Interviewer: The target is a type II toxin-antitoxin system VapC family toxin from Candidatus Planktophila versatilis.

Target sequence: MLLDSSVLIAILNPEDKHHQIAVDSFSESHRYQFSALSITEVLPAAFKAGTSQAVMGKLLQIATEIIALDSQIAELAASIRVSQGLKTPDAIISASATQTKAQLWTLDAKLAKAHKGARLLA

Starting antibody Fv, numbered sequentially along each chain: VH: QVQLQQSAAELARPGASVKMSCKASGYTYTGLGTHWVKQRPGQGLEWIGYIIFKDGKTEYNQNFKDKTTLTADKSSSTAYMQLNSLTSEDSAVYYCARRYFPFPFAYWGQGTLVTVSA VL: DIVLTQSPASLAVSLGQRATISCRASESLLRNGVNTVNWFQQTPGQPPKLLIYGTSALQSGVPARFSGSGSGTDFSLNIHPMEEDDTAMYFCQQKLGGRYTFGGGTKLEIK

Computed backbone of the complex, before any changes:
Amino acid sequence: MLLDSSVLIAILNPEDKHHQIAVDSFSESHRYQFSALSITEVLPAAFKAGTSQAVMGKLLQIATEIIALDSQIAELAASIRVSQGLKTPDAIISASATQTKAQLWTLDAKLAKAHKGARLLA
Amino acid sequence: QVQLQQSAAELARPGASVKMSCKASGYTYTGLGTHWVKQRPGQGLEWIGYIIFKDGKTEYNQNFKDKTTLTADKSSSTAYMQLNSLTSEDSAVYYCARRYFPFPFAYWGQGTLVTVSA
Amino acid sequence: DIVLTQSPASLAVSLGQRATISCRASESLLRNGVNTVNWFQQTPGQPPKLLIYGTSALQSGVPARFSGSGSGTDFSLNIHPMEEDDTAMYFCQQKLGGRYTFGGGTKLEIK
């Protein structure tokens, strides 16, 4: 599965209203991925709080793979922006899930609607 | 706070089987595995495998695939490990461990001592 | 399976000094930007205790004198300053592909 940043934020923050749903969806028998872009989206709050090392450590425990933005994913994301009207971050995440043939998990209803076969956790 | 309570020490003869338990109390994520780890006296740690309460899926270290059987009772939050065809090499402490998501092995049982002697 | 080789096997360190324990993997643990080395402490007669996860992140309740670092094949655990309570066995662990292996352990004691 490829996890959207919204799912990662929910997992990492026990105070998040979707924390329990996100954690309960996880199974240790499955492999999880996320885009390197999600690090850019998740870590700013951790840098402000002085907790970036701890948060990065948790991200490394969640993922079996972090998917880089290469030229193939970037080209596909550009196509998805046109065809689905997604903003660049969501298009990159959608393209990453498509390229790796992973099911996209998200808490964002717009992204789940735009990405065929996505799982909306809430 | 998760606590892992393991069953009592076992004394067994070569060729016999033993079955030990690991009961989780407190909060337990059913999608996380209960892992088993072997430690012979004065030696390091060996990962045996895990079983997941949610779906009963198992993963084994290949060195233990024919030695061990992992089972679970989701309703009682109890995992079991059976050791078969015991030899003196099976004399060890066996720990159960569980993750606190997303951390690795944050919770450990106190261990079950297995002694195999003729 | 990936073999983790710890060195030294035994280490004696004076109170207040620095202890360094090395863990070397038989192949790179870096997979698409992810390193998966964890560190455990085990005092005699007790189960192991998680110290470090994700190579360098401290587990809750672990003192700041513990630190971890490394990438690829070479990882280390540092303890500075060394205290009496740090006398224990230390193990590194990896989990690539959902398959776990431990290092052979390092016995750390006060000199």

Designer: Every structure and binding outcome here is a computed prediction, with no measurement behind it.

Interviewer: Will light-chain G97D let the binder engage the target more strongly?

Designer: No, about as strongly, by prediction. Gly97 only grazes the target's Arg31, and so does Asp97, despite its complementary charge. The starting design remains the incumbent.

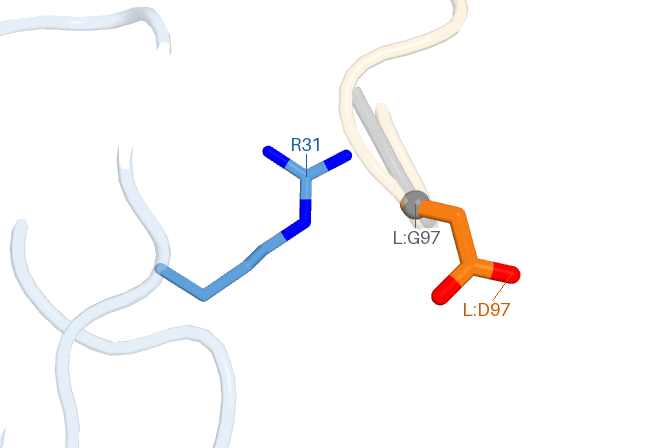
Light-chain G97D beside target Arg31, with the old residue gray, the new one orange and the target blue. Only one of the repeated predictions is pictured each time, with dashes for its possible hydrogen bonds; the text follows the consensus of the predictions, so the two can differ.

Interviewer: Does light-chain N32S make it bind better?

Designer: Yes, predicted binding goes up. Like Asn32, this CDR-L1 serine hydrogen-bonds to and rests against the target's Glu65, but it adds a backbone-to-backbone hydrogen bond with Ile66. Light-chain Val34 also gains contact with target Thr64. The shorter side chain may let the loop settle closer to that strand. N32S joins the incumbent.

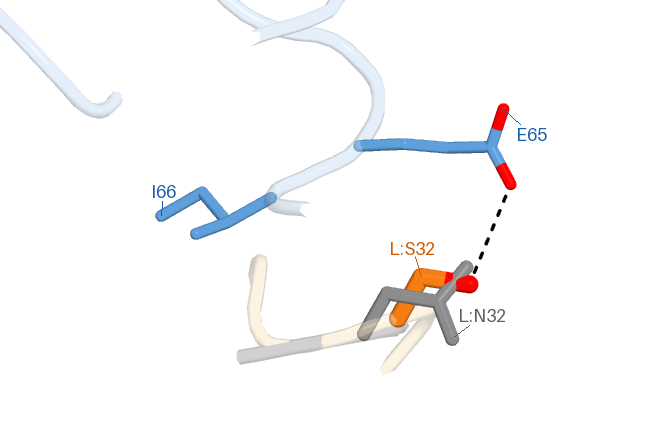
Light-chain N32S with target Glu65 and Ile66.

Interviewer: Following light-chain T36N, how does it compare with the incumbent?

Designer: It is predicted to bind comparably. Thr36 leans on the target's Leu60, whereas Asn36 hydrogen-bonds to that residue's backbone and to Gln61. However, light-chain Ser32 and Asn38 lose their bonds to Glu65 and Gln61, and Val34 leaves Thr64. Gains and losses seem to cancel, and Thr36 stays.

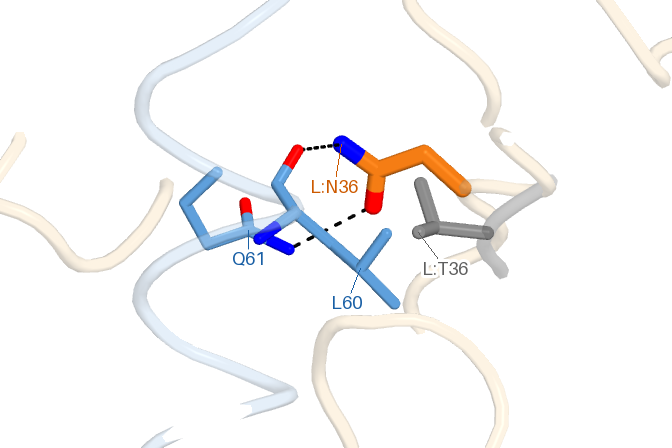
Light-chain T36N with target Leu60 and Gln61.

Interviewer: True or false: heavy-chain L32R strengthens binding.

Designer: False; modelled binding gets weaker. Leu32 in CDR-H1 skims the target's Glu28, and Arg32 merely skims Asp24, forming no salt bridge. Heavy-chain Arg99 gains contact with Glu28 but loses its bond to the Gln61 backbone, while Tyr29 leaves target Val23. The long, charged side chain may unsettle its neighbours, so leucine stays.

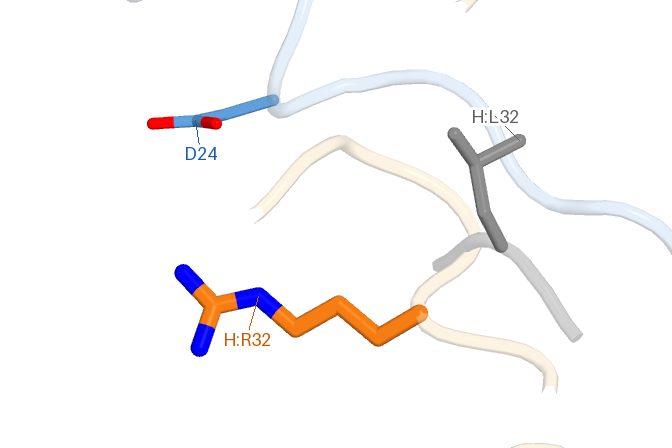
Heavy-chain L32R near target Asp24, with the old binder laid onto the new pose.

Interviewer: Will heavy-chain F101G give a stronger hold?

Designer: Yes, a stronger one is predicted. Phe101 in CDR-H3 lies against the target's Ile11, Val23 and Phe26, while glycine hardly reaches the latter two. Heavy-chain Tyr29, Ile52 and Arg99 each lose a contact too. In exchange, heavy-chain Thr30 meets Asp24, Leu32 meets Ser27, and the Gly31 backbone hydrogen-bonds to Ser27. Removing the ring plausibly lets CDR-H1 seat better. F101G is carried forward.

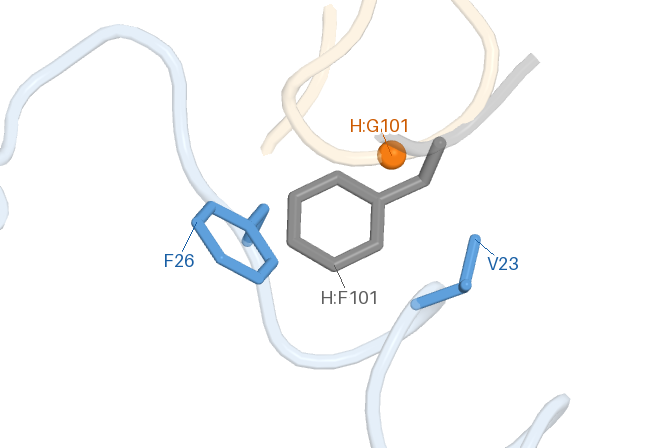
Heavy-chain F101G with target Val23 and Phe26, the old binder laid onto the new pose.

Interviewer: Does heavy-chain Y29F improve binding?

Designer: No, computed binding stays about the same. Neither ring makes lasting contact with the target in this pose, so the hydroxyl seems dispensable. Heavy-chain Pro102 loses contact with target Ile11 at no evident cost. The incumbent keeps Tyr29.

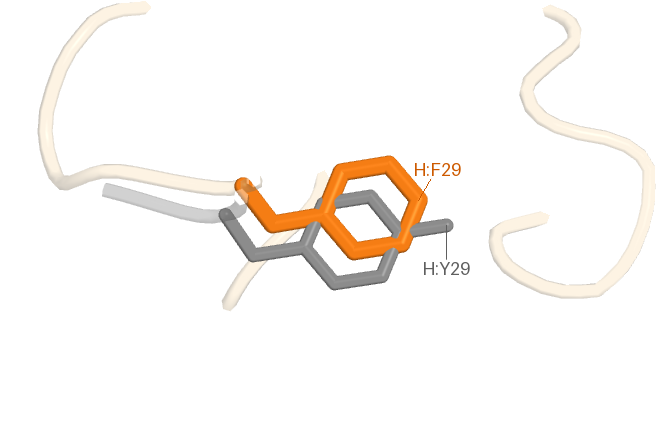
Heavy-chain Y29F, with no target residue close enough to draw.

Interviewer: How does it compare after heavy-chain Y100E?

Designer: It is predicted to bind far worse. Tyr100 in CDR-H3 hydrogen-bonds to the target's His19 and Gln20 and covers Val23; glutamate keeps none of that. Heavy-chain Tyr29 picks up Val23, but Thr30, Gly31 and Pro102 lose contacts. This helix appears to suit a large ring with a polar tip, and tyrosine stays.

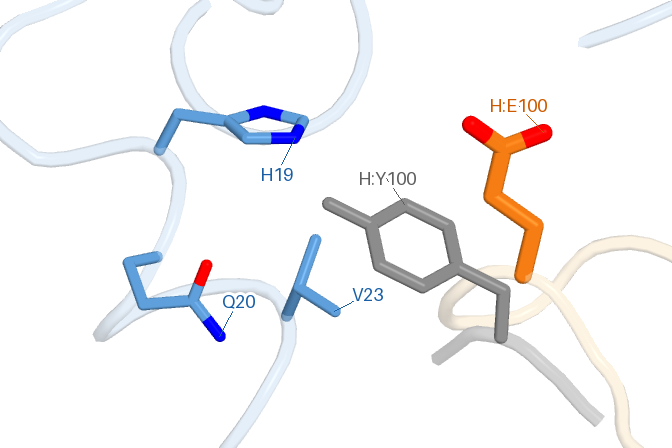
Heavy-chain Y100E with target His19, Gln20 and Val23.

Interviewer: True or false: light-chain G97D strengthens the present incumbent's binding.

Designer: False; predicted binding is essentially unchanged. Where glycine brushes the target's Arg31, aspartate now forms a salt bridge. A peripheral charge pair may only repay the cost of shedding water. The edit is left out.

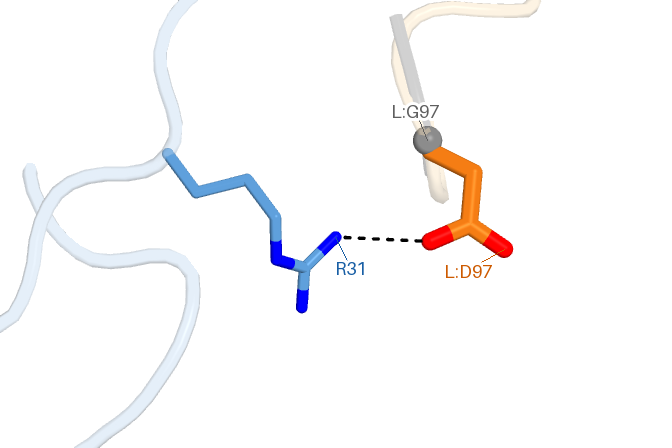
Light-chain G97D with target Arg31.

Interviewer: Will heavy-chain G33D make it engage more strongly?

Designer: No, less strongly in the prediction. Gly33 hydrogen-bonds through its backbone to the target's Glu28. Asp33 bonds to Ser27 and the Glu28 backbone, but puts two negative charges close together. Although other contacts form, heavy-chain Gly31 loses its backbone bonds to Ser27 and Glu28, and Thr30 leaves Asp24. Crowding and repulsion probably both contribute. Glycine stays.

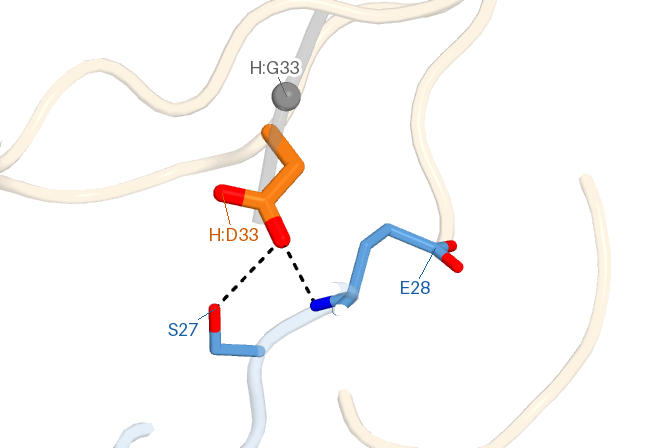
Heavy-chain G33D with target Ser27 and Glu28.

Interviewer: Does heavy-chain G33P make it bind better?

Designer: No, it is expected to bind far worse. Proline presses against the target's Glu28 but lacks the backbone NH to donate a hydrogen bond. The same Gly31 and Thr30 contacts vanish, and heavy-chain Tyr27 and Tyr29 reaching Asp24 does not compensate. Since proline is uncharged, the shared problem looks like disturbed backbone pairing. The incumbent stands.

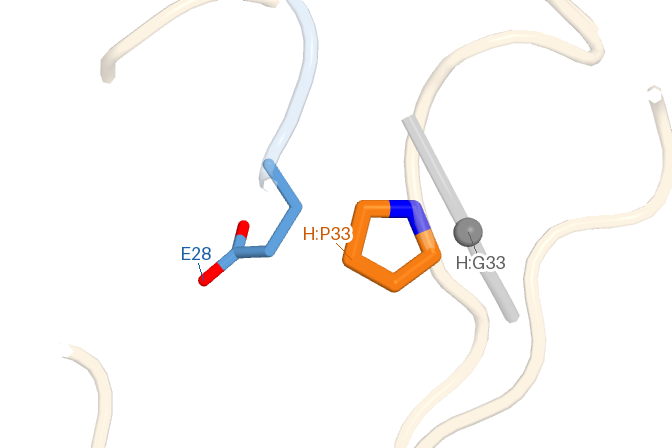
Heavy-chain G33P with target Glu28.

Interviewer: Following light-chain L96R, how does binding compare?

Designer: It is predicted to be better. Neither leucine nor arginine at this CDR-L3 position holds a steady target contact. Light-chain Ala57 gains the target's Lys58, while heavy-chain Phe103 loses it and Pro102 loses its backbone bond to Gln61. These shifts don't explain the gain. L96R enters the incumbent.

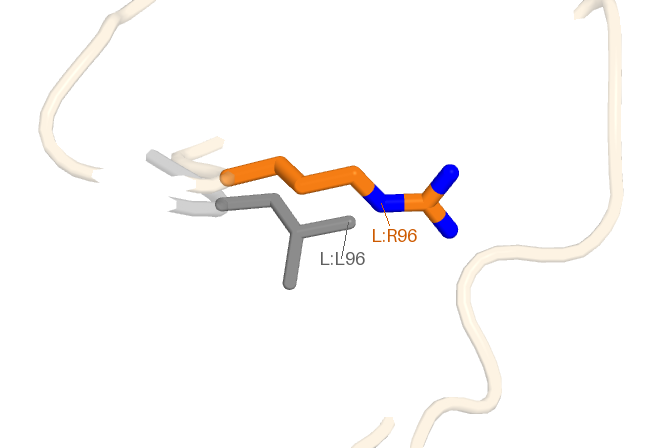
Light-chain L96R, with no target residue within drawing range.

Interviewer: True or false: heavy-chain Y100S strengthens binding.

Designer: False; computed binding weakens. Serine has a hydroxyl but apparently lacks the reach, and tyrosine's contacts with target His19, Gln20 and Val23 all disappear. Heavy-chain Thr28, Tyr29 and Phe103 gain contacts, while light-chain Val34 and Gly54 lose some. As with glutamate, the ring seems to be missed, so Tyr100 stays.

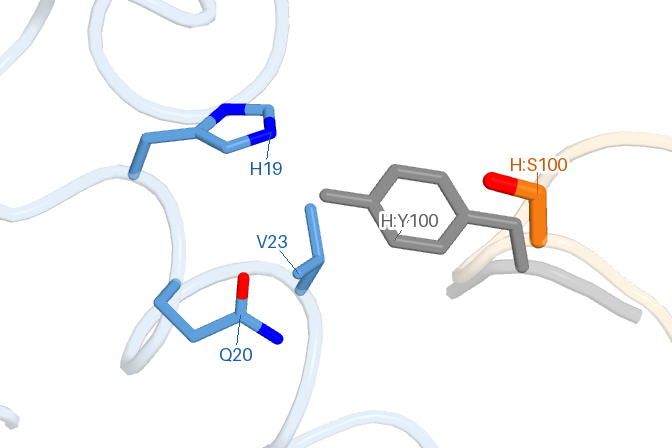
Heavy-chain Y100S with target His19, Gln20 and Val23.

Interviewer: Will light-chain N35I tighten the interaction?

Designer: No, it is predicted to loosen it. Asn35 in CDR-L1 makes glancing contact with the target's Leu60, and isoleucine finds no stable partner. Heavy-chain Gly31 also loses its bond to Ser27, but the local contacts offer no clear cause. Asn35 is retained.

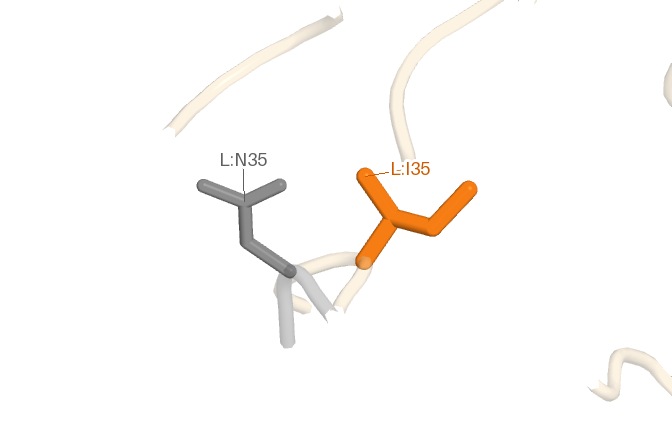
Light-chain N35I, with no target residue near enough to show.

Interviewer: Does heavy-chain G33D help with light-chain Arg96 in place?

Designer: No, modelled binding is far worse. Aspartate replaces glycine's backbone bond with one to the backbone of target Glu28, again bringing like charges together. Light-chain Lys95 and Tyr100 gain polar contacts with Glu28, yet heavy-chain Gly31 loses both backbone bonds and Leu32 leaves Phe26. The loop pairing again seems decisive, and glycine stays.

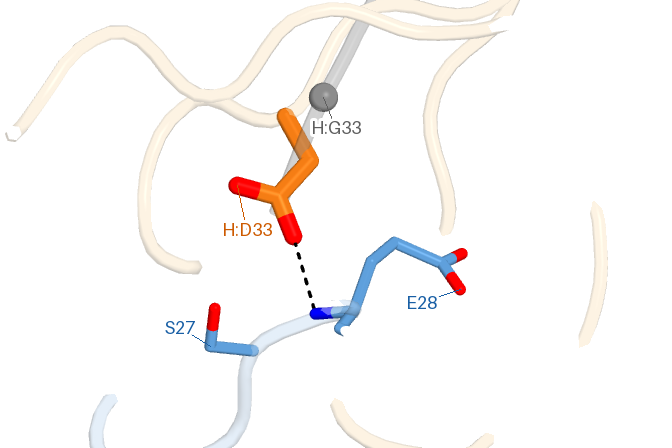
Heavy-chain G33D alongside target Ser27 and Glu28.

Interviewer: And how does it compare following light-chain G54Q?

Designer: It binds worse, by prediction. Gly54 in CDR-L2 makes a backbone hydrogen bond to the target's Gln61, which glutamine trades for contact with Gly57 and Leu60. Light-chain Ser56 loses its bond to the Gln53 backbone, Ala57 leaves Lys58, and Val34 leaves Thr64. The added bulk probably props the loop away from the helix. The edit is dropped.

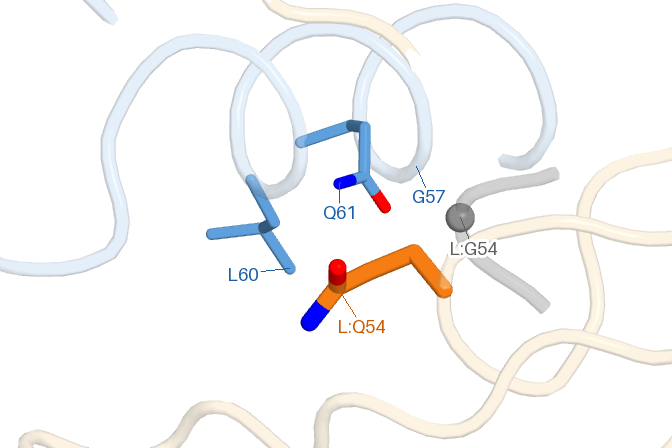
Light-chain G54Q with target Gly57, Leu60 and Gln61.

Interviewer: Which design is best overall?

Designer: The one with light-chain N32S/L96R and heavy-chain F101G. It is predicted to bind far better than the start, with a confidently modelled interface.

Its sequence: VH: QVQLQQSAAELARPGASVKMSCKASGYTYTGLGTHWVKQRPGQGLEWIGYIIFKDGKTEYNQNFKDKTTLTADKSSSTAYMQLNSLTSEDSAVYYCARRYGPFPFAYWGQGTLVTVSA VL: DIVLTQSPASLAVSLGQRATISCRASESLLRSGVNTVNWFQQTPGQPPKLLIYGTSALQSGVPARFSGSGSGTDFSLNIHPMEEDDTAMYFCQQKRGGRYTFGGGTKLEIK

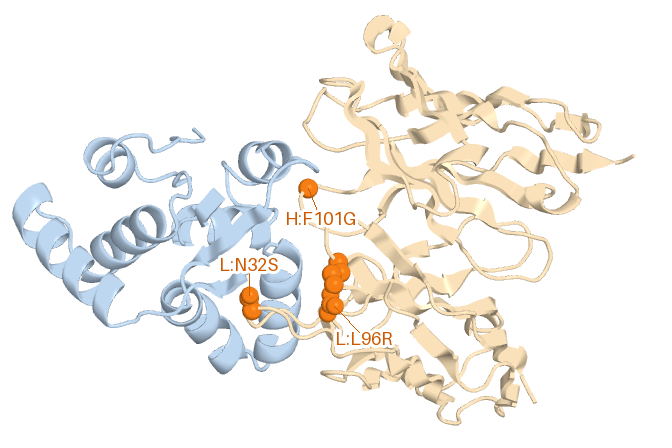
The whole final complex, with the target pale blue, the binder pale orange and side chains that differ from the start as orange spheres.

Interviewer: What does this target want from a binder?

Designer: The predictions favor close backbone contact with its Ser27 and Glu28, supplied by heavy-chain Gly31 and Gly33 with Leu32 between them. Heavy-chain His35 and Arg99 give Glu28 a hydrogen bond and a positive charge. Heavy-chain Tyr100 spans target His19, Gln20 and Val23, and glycine is preferred to phenylalanine at 101. Nonpolar heavy-chain Pro102, Phe103 and Pro104 together cover Ile11, Phe26, Gln61 and Ile62.

On the light chain, Val34 and Thr36 rest on target Leu60, and Gly54 bonds to Gln61. Ser32 and Arg96 are favored, though neither shows a steady contact in the final model.

The predictions argue against aspartate or proline at heavy-chain 33, arginine at heavy-chain 32, losing the heavy-chain Tyr100 ring, bulk at light-chain 54 and isoleucine at light-chain 35. New contacts are a poor trade when they displace existing backbone hydrogen bonds.